User: The target is a bacterial methylated-DNA--protein-cysteine methyltransferase: MIGRSIKLSIGDITVWKDDYGIAKITMESGHSSDDSLLLEAQRQLLEYDKGKLKYFELPLSLHGTNFQKKVWNELLNIPWGKTISYSEIANNIGHNKAYRAVGTAVGENPVPIIIPCHRVIRKDGKLGGFALGTLIKYKLLSIENDKYV

The starting minibinder is: QEKKKEYDDLLSKLALELFKKFQDEFRKEYGGEKGEIFAKFFVIKINNEYQDLFLKIMDALKKELEKIFQ

Computed backbone of the complex, before any changes:
């Protein structure tokens, strides 16, 4: 994979692509590929960071189990500025008893921000976990919703 | 090194072009707000239920590019 590091208000990230699309986001730095897909991902991520872009138009290359892909695909349906619970995701994918397994799959999201796992919170209103840490989850929610400012 | 970088970038351009072409067709066909709603719906579906179709198209294009870049 090749990557490009991007400075966002939430922190520095690196976006990675394979031959098919955007495959991963990590918290490392020092990657400078000028690849056309990575530059377009940077453009969209910068617009999102400014509150100007509400959904991403990028081809993704997701690798995982069928269950993980069902969970991640359900995350893509969560609108900007909205949140849902882990149990709602479990119900939506037809596995209403599997809320722990759903939580694990949400946390294993390879492309956080673009696949909006930060929009999943606990039913009691607590944030829960996040692939890039709970401080960053709070910052992402703050971009989308005045409730978290 | 430069050939690999050129190959990777051409794959990226093809992925972006293919992805954008379907969105543009929805925007042209329906126009205005409806066009944006359908383009957004396509993005969700192609990265969701129909990802295998997109990957098959990309595999076919990749095989043709490999003949050029041997």
């Amino acid at each position: 994979m090749i990557g490009r590091s991007i400075k966002l208000s939430i922190g520095d990230i690196t976006v990675w692509k394979d031959d098919y699309g955007i495959a991963k986001i990590t918290m490392e730095s020092g990657h400078s590929s000028d690849d056309s897909l990575l530059l377009e991902a940077q453009r969209q991520l910068l617009e999102y960071d400014k509150g100007k872009l509400k959904y991403f138009e990028l081809p993704l290359s997701l690798h995982g189990t069928n269950f993980q892909k069902k969970v991640w695909n359900e995350l893509l349906n969560i609108p900007w500025g909205k949140t849902i619970s882990y149990s709602e995701i479990a119900n939506n994918i037809g596995h209403n008893k599997a809320y722990r397994a759903v939580g694990t799959a949400v946390g294993e999201n390879p492309v956080p921000i673009i696949i909006p796992c930060h929009r999943v919170i606990r039913k009691d209103g607590k944030l829960g976990g996040f692939a890039l840490g709970t401080l960053i989850k709070y910052k992402l929610l703050s971009i989308e919703n005045d409730k978290y400012v | 090194q430069e050939k690999k970088k050129e190959y990777d970038d051409l794959l990226s351009k093809l992925a972006l072009e293919l992805f954008k072409k379907f969105q543009d067709e929805f925007r042209k066909e329906y126009g205005g707000e409806k066009g944006e709603i359908f383009a957004k719906f396509f993005v969700i579906k192609i990265n969701n239920e129909y990802q295998d179709l997109f990957l098959k198209i990309m595999d076919a294009l990749k095989k043709e590019l490999e003949k050029i870049f041997q």

How does it sit?

Advisor: Binder helix 1 runs past target K17, residues 35 to 40, and the loop around P59. Helix 2 meets that loop too, along with target D19, Y20 and N73. All structures and binding outcomes here are computed, not measured.

User: Are binder mutations D8->E, F19->W, Q51->N and D59->Y together predicted to improve on this reference?

Advisor: No, a step backward. E8 reaches target I2, but W19 loses target E57, the shorter N51 misses the target L60 backbone, and Y59 drops the hydrogen bond to target Y20. No single mutation can be blamed.

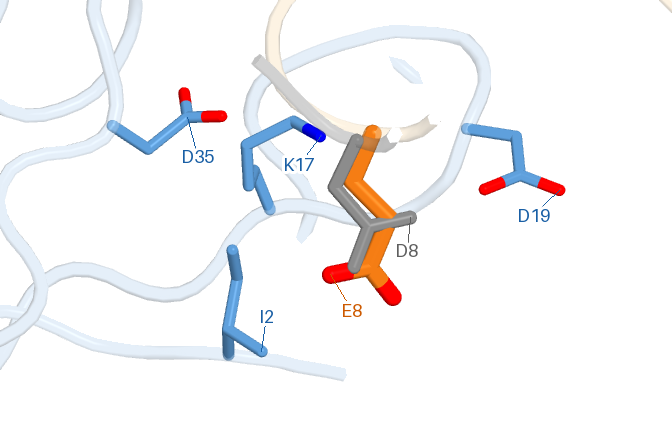
D8->E near target I2, K17 and D19, with the old side chain gray, the new orange and target residues blue. The close-ups each come from a single predicted structure, whose polar contacts are dashed; the discussion ignores those that don't recur across predictions.

User: Is D9->N a predicted improvement or regression?

Advisor: Neither; it is on par. The amide keeps the hydrogen bonds to target S36 and removes a like charge beside target D35, while binder D8 loses its bond to target K17. Charge here seems to matter little.

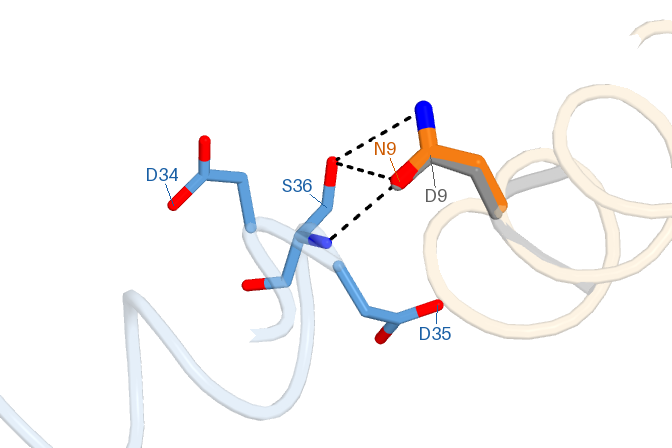
D9->N beside target D35 and S36.

User: Would N48->T be a gain or a loss?

Advisor: A predicted gain, so it becomes the reference. Threonine still hydrogen-bonds to target N73 and also touches target W72. Its methyl group may suit that aromatic neighbor.

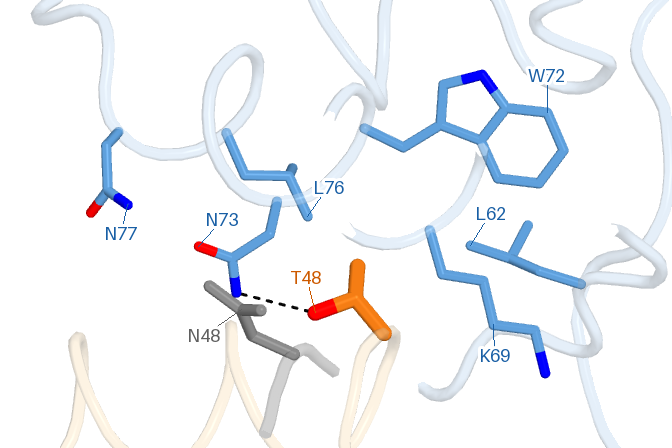
N48->T with target W72 and N73.

User: Does L16->F outperform the new reference?

Advisor: No, it is predicted to fall far short. Phenylalanine keeps target L37 and E40, but both it and binder A15 lose target P59. The ring may fit this space poorly.

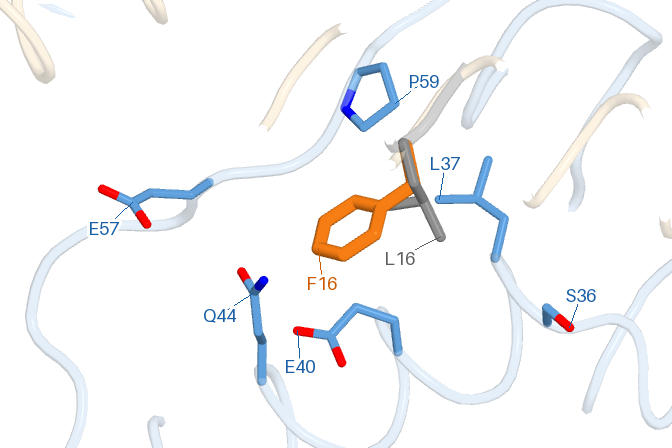
L16->F among target L37, E40 and P59.

User: Would K62->N tighten or loosen the grip?

Advisor: Loosen it greatly, by prediction. The short, neutral asparagine cannot replace lysine's salt bridge to target D19, and binder L11 loses D19 too. That charge pair looks like an anchor.

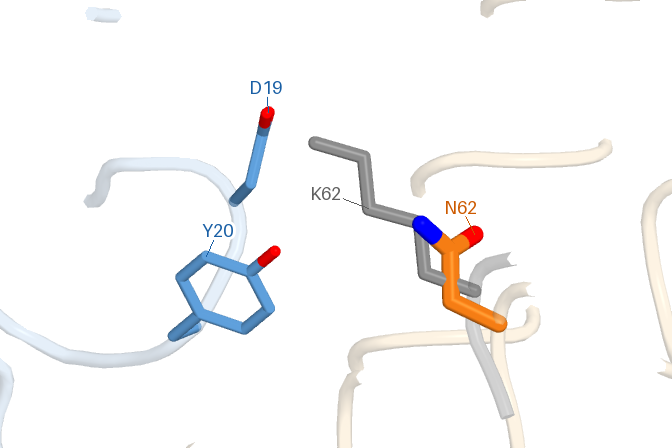
K62->N near target D19 and Y20.

User: Do D9->G, F19->L, K45->A and N47->S together improve binding?

Advisor: No, the prediction is a large step backward. G9 gives up hydrogen bonds to target S36, and S47 those to the target L58 and L60 backbone. L19 keeps its partners, and position 45 had little contact to lose. The missing bonds may contribute, but none is tested alone.

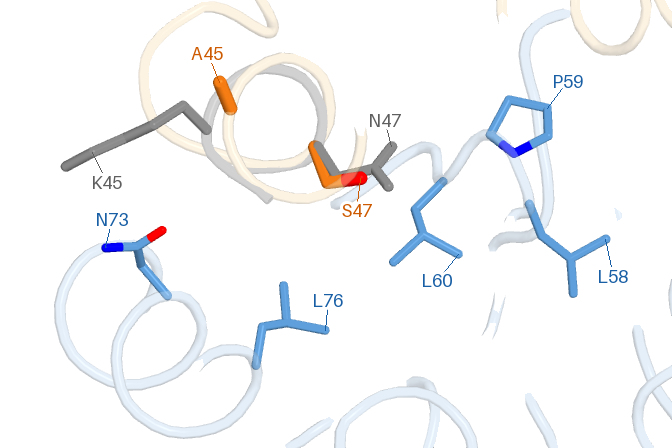
N47->S and K45->A near target L58, L60 and N73.

User: Is L55->N an improvement or a regression?

Advisor: Neither, as modeled. Asparagine rests against target Y20 as leucine does, so this spot appears to tolerate polarity.

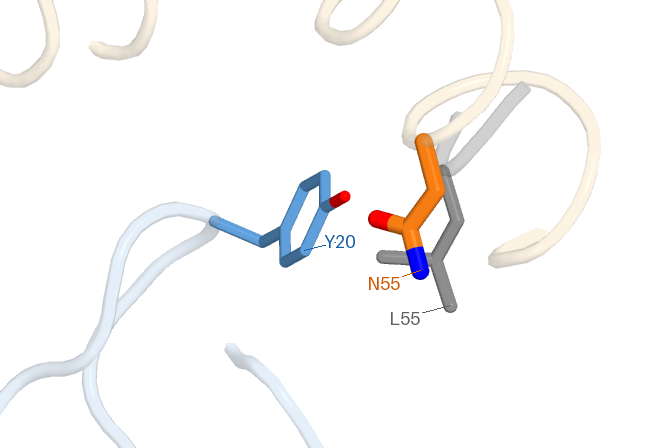
L55->N beside target Y20.

User: Would D9->L, N47->Y, E49->W and Q51->Y be a gain or a loss?

Advisor: A large predicted loss. The mutant has no reliable placement on the target, so contacts cannot explain it. Bulky side chains replace hydrogen-bonding ones at 9, 47 and 51, but the cause remains open.

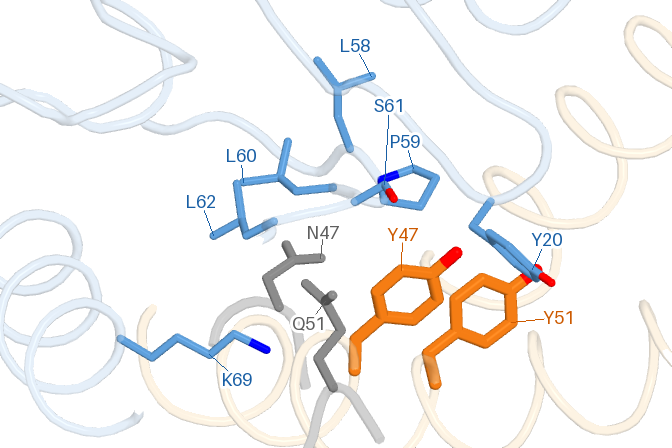
N47->Y and Q51->Y, laid onto the earlier design's pose, near target L58, L60 and L62.

User: Does F54->Y outperform the reference?

Advisor: Yes, in the prediction, and it is carried forward. Phenylalanine lies against target P59, whereas tyrosine contacts target Y20 and hydrogen-bonds to its backbone. The added hydroxyl plausibly gives the ring a polar anchor.

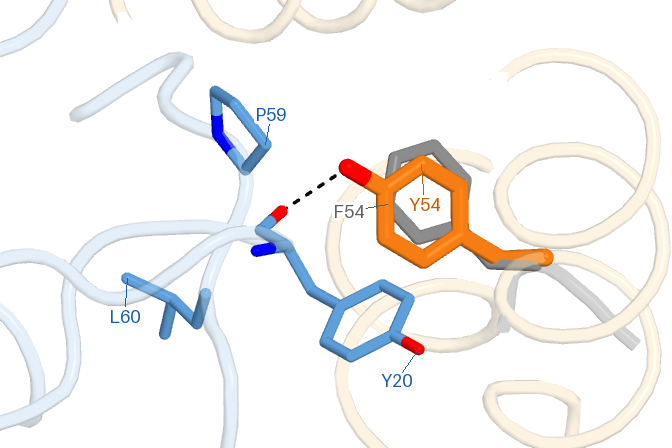
F54->Y with target Y20 and P59.

User: Would L16->K tighten or loosen the grip?

Advisor: It is expected to loosen it. Lysine still touches target L37 and E40, but forms no salt bridge with E40. A charge beside L37 probably serves less well than a compact hydrophobic group.

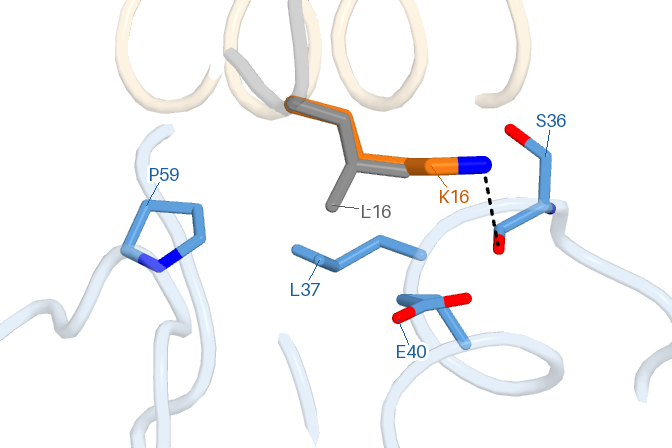
L16->K near target L37 and E40.

User: Are K34->R, E36->P, I37->E and N47->F together an improvement?

Advisor: Yes, a predicted improvement, and all four enter the reference. F47 lies against target P59, giving up asparagine's hydrogen bonds to the target L58 and L60 backbone, so those are evidently dispensable here. R34 and P36 make no lasting contact, and E37 only grazes target Y55. Ring packing or a stiffer binder loop could help, but the credit belongs to the set.

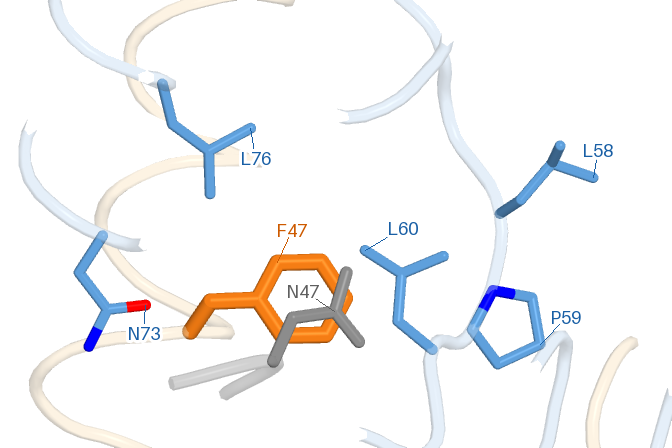
N47->F beside target L58, P59 and L60.

User: Is K40->L an improvement or a regression?

Advisor: A predicted regression. Leucine keeps target Y55 and adds target N77, while binder Q51 loses its bond to the target L60 backbone. Other mutants can lose a contact harmlessly, so the explanation is uncertain.

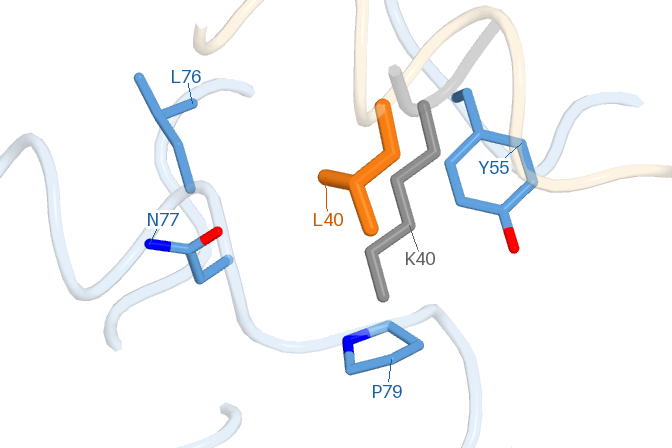
K40->L near target Y55 and N77.

User: Would D9->G, L16->V, F19->D and I44->H be a gain or a loss?

Advisor: A heavy loss is predicted. G9 loses its bonds to target S36, and V16 and D19 each touch only target P59. H44 merely brushes target N77. Helix 1 seems to lose much of its hold, though the mutations cannot be separated.

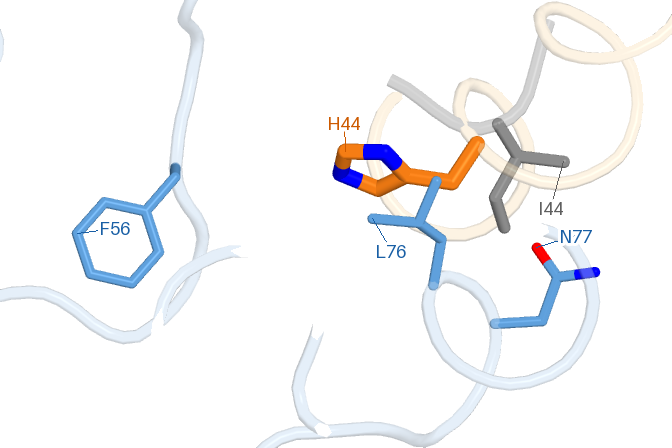
I44->H near target L76 and N77.

User: Does F19->H outperform the reference?

Advisor: No, it is predicted to underperform. Histidine keeps target E57, L58 and P59, but binder F47 loses P59. The smaller, more polar ring probably covers this patch less well.

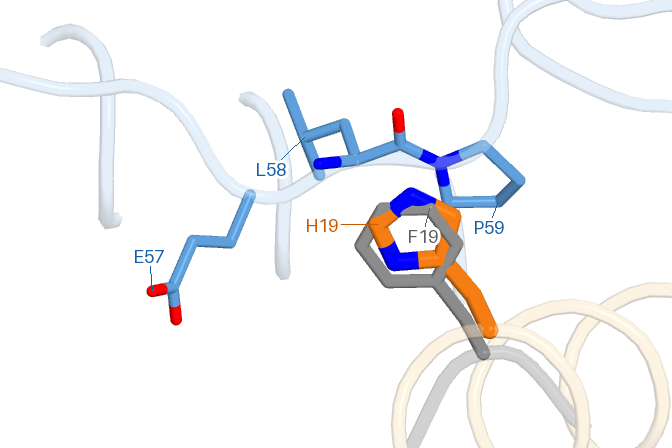
F19->H against target E57, L58 and P59.

User: Would M58->K tighten or loosen the grip?

Advisor: Loosen it sharply, as modeled. Lysine stays against target Y20 and hydrogen-bonds to its backbone, but binder Y54 loses its own bond there. Binder F47 and Q51 also lose target contacts. The charge may unsettle a site that suits nonpolar methionine.

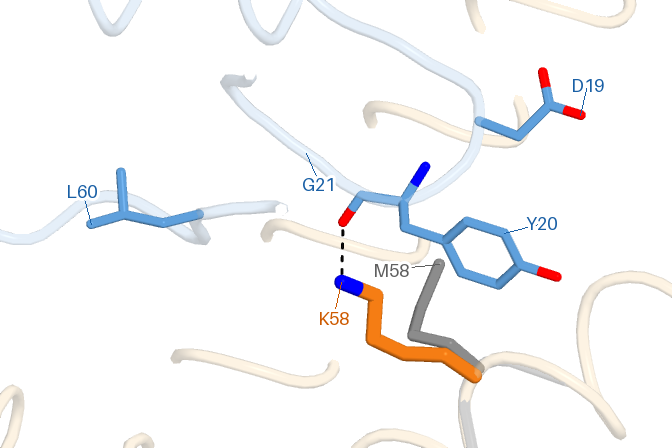
M58->K near target D19 and Y20.

User: Is Q23->M an improvement?

Advisor: No, it is predicted to be roughly equal. Methionine trades a hydrogen bond with target E57 for simple packing, suggesting that either will do. Binder Q51 again loses target L60, without a net cost.

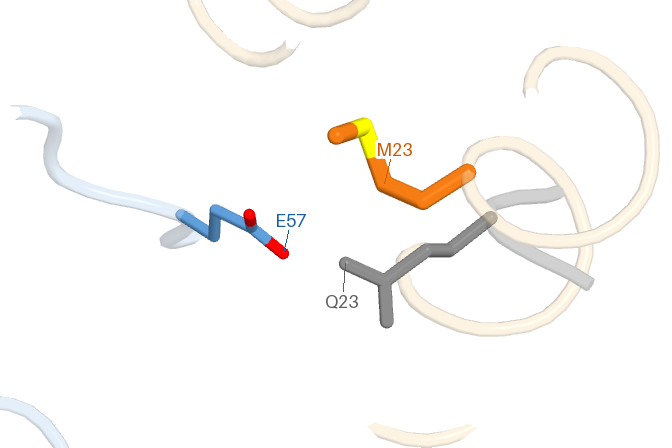
Q23->M beside target E57.

User: Is V43->Q an improvement or a regression?

Advisor: Neither, by prediction. Valine only grazes target E57, while glutamine reaches target L76 and bonds to the target L58 backbone. Binder F47 and Q51 lose contacts with that loop, which may cancel the benefit.

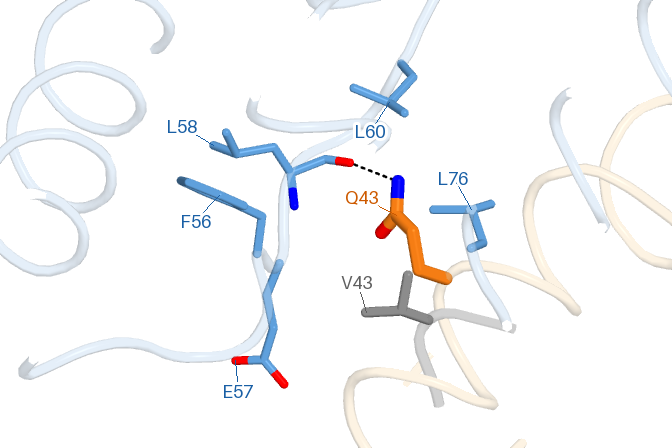
V43->Q near target E57, L58 and L76.

User: Which design is best overall?

Advisor: The one carrying K34->R, E36->P, I37->E, N47->F, N48->T and F54->Y. It is predicted to bind far better than the start, with a confidently modeled interface.

Its sequence is: QEKKKEYDDLLSKLALELFKKFQDEFRKEYGGERGPEFAKFFVIKIFTEYQDLYLKIMDALKKELEKIFQ

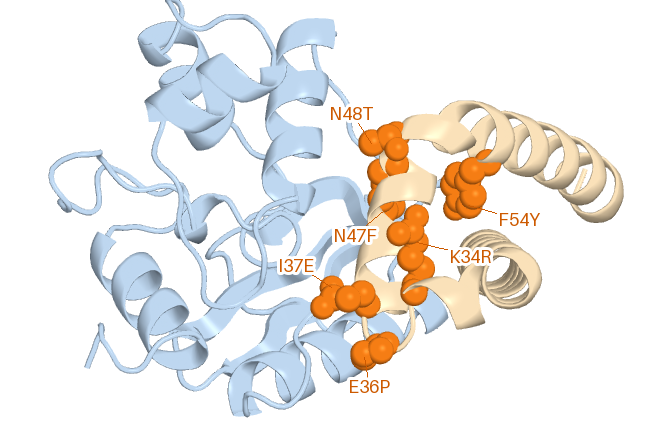
The final complex, with the target pale blue, the binder pale orange and the side chains changed from the start as orange spheres.

User: What does this target want from a binder?

Advisor: Around target D19 and Y20, the predictions favor a long, positive side chain at binder 62, nonpolar methionine at 58 and a backbone-bonding tyrosine at 54. They favor leucine at 16 against target L37, phenylalanine at 19 over target E57 to P59, threonine at 48 by target N73, and lysine over leucine at 40. Phenylalanine at 47 is supported only as part of its set.

Binder positions 9, 23, 43 and 55 each tolerate a substitution. The predictions argue against removing the salt bridge at 62, adding positive charge at 16 or 58, enlarging 16 to a ring, or making the ring at 19 more polar. A new hydrogen bond appears to offer little when it displaces existing contacts.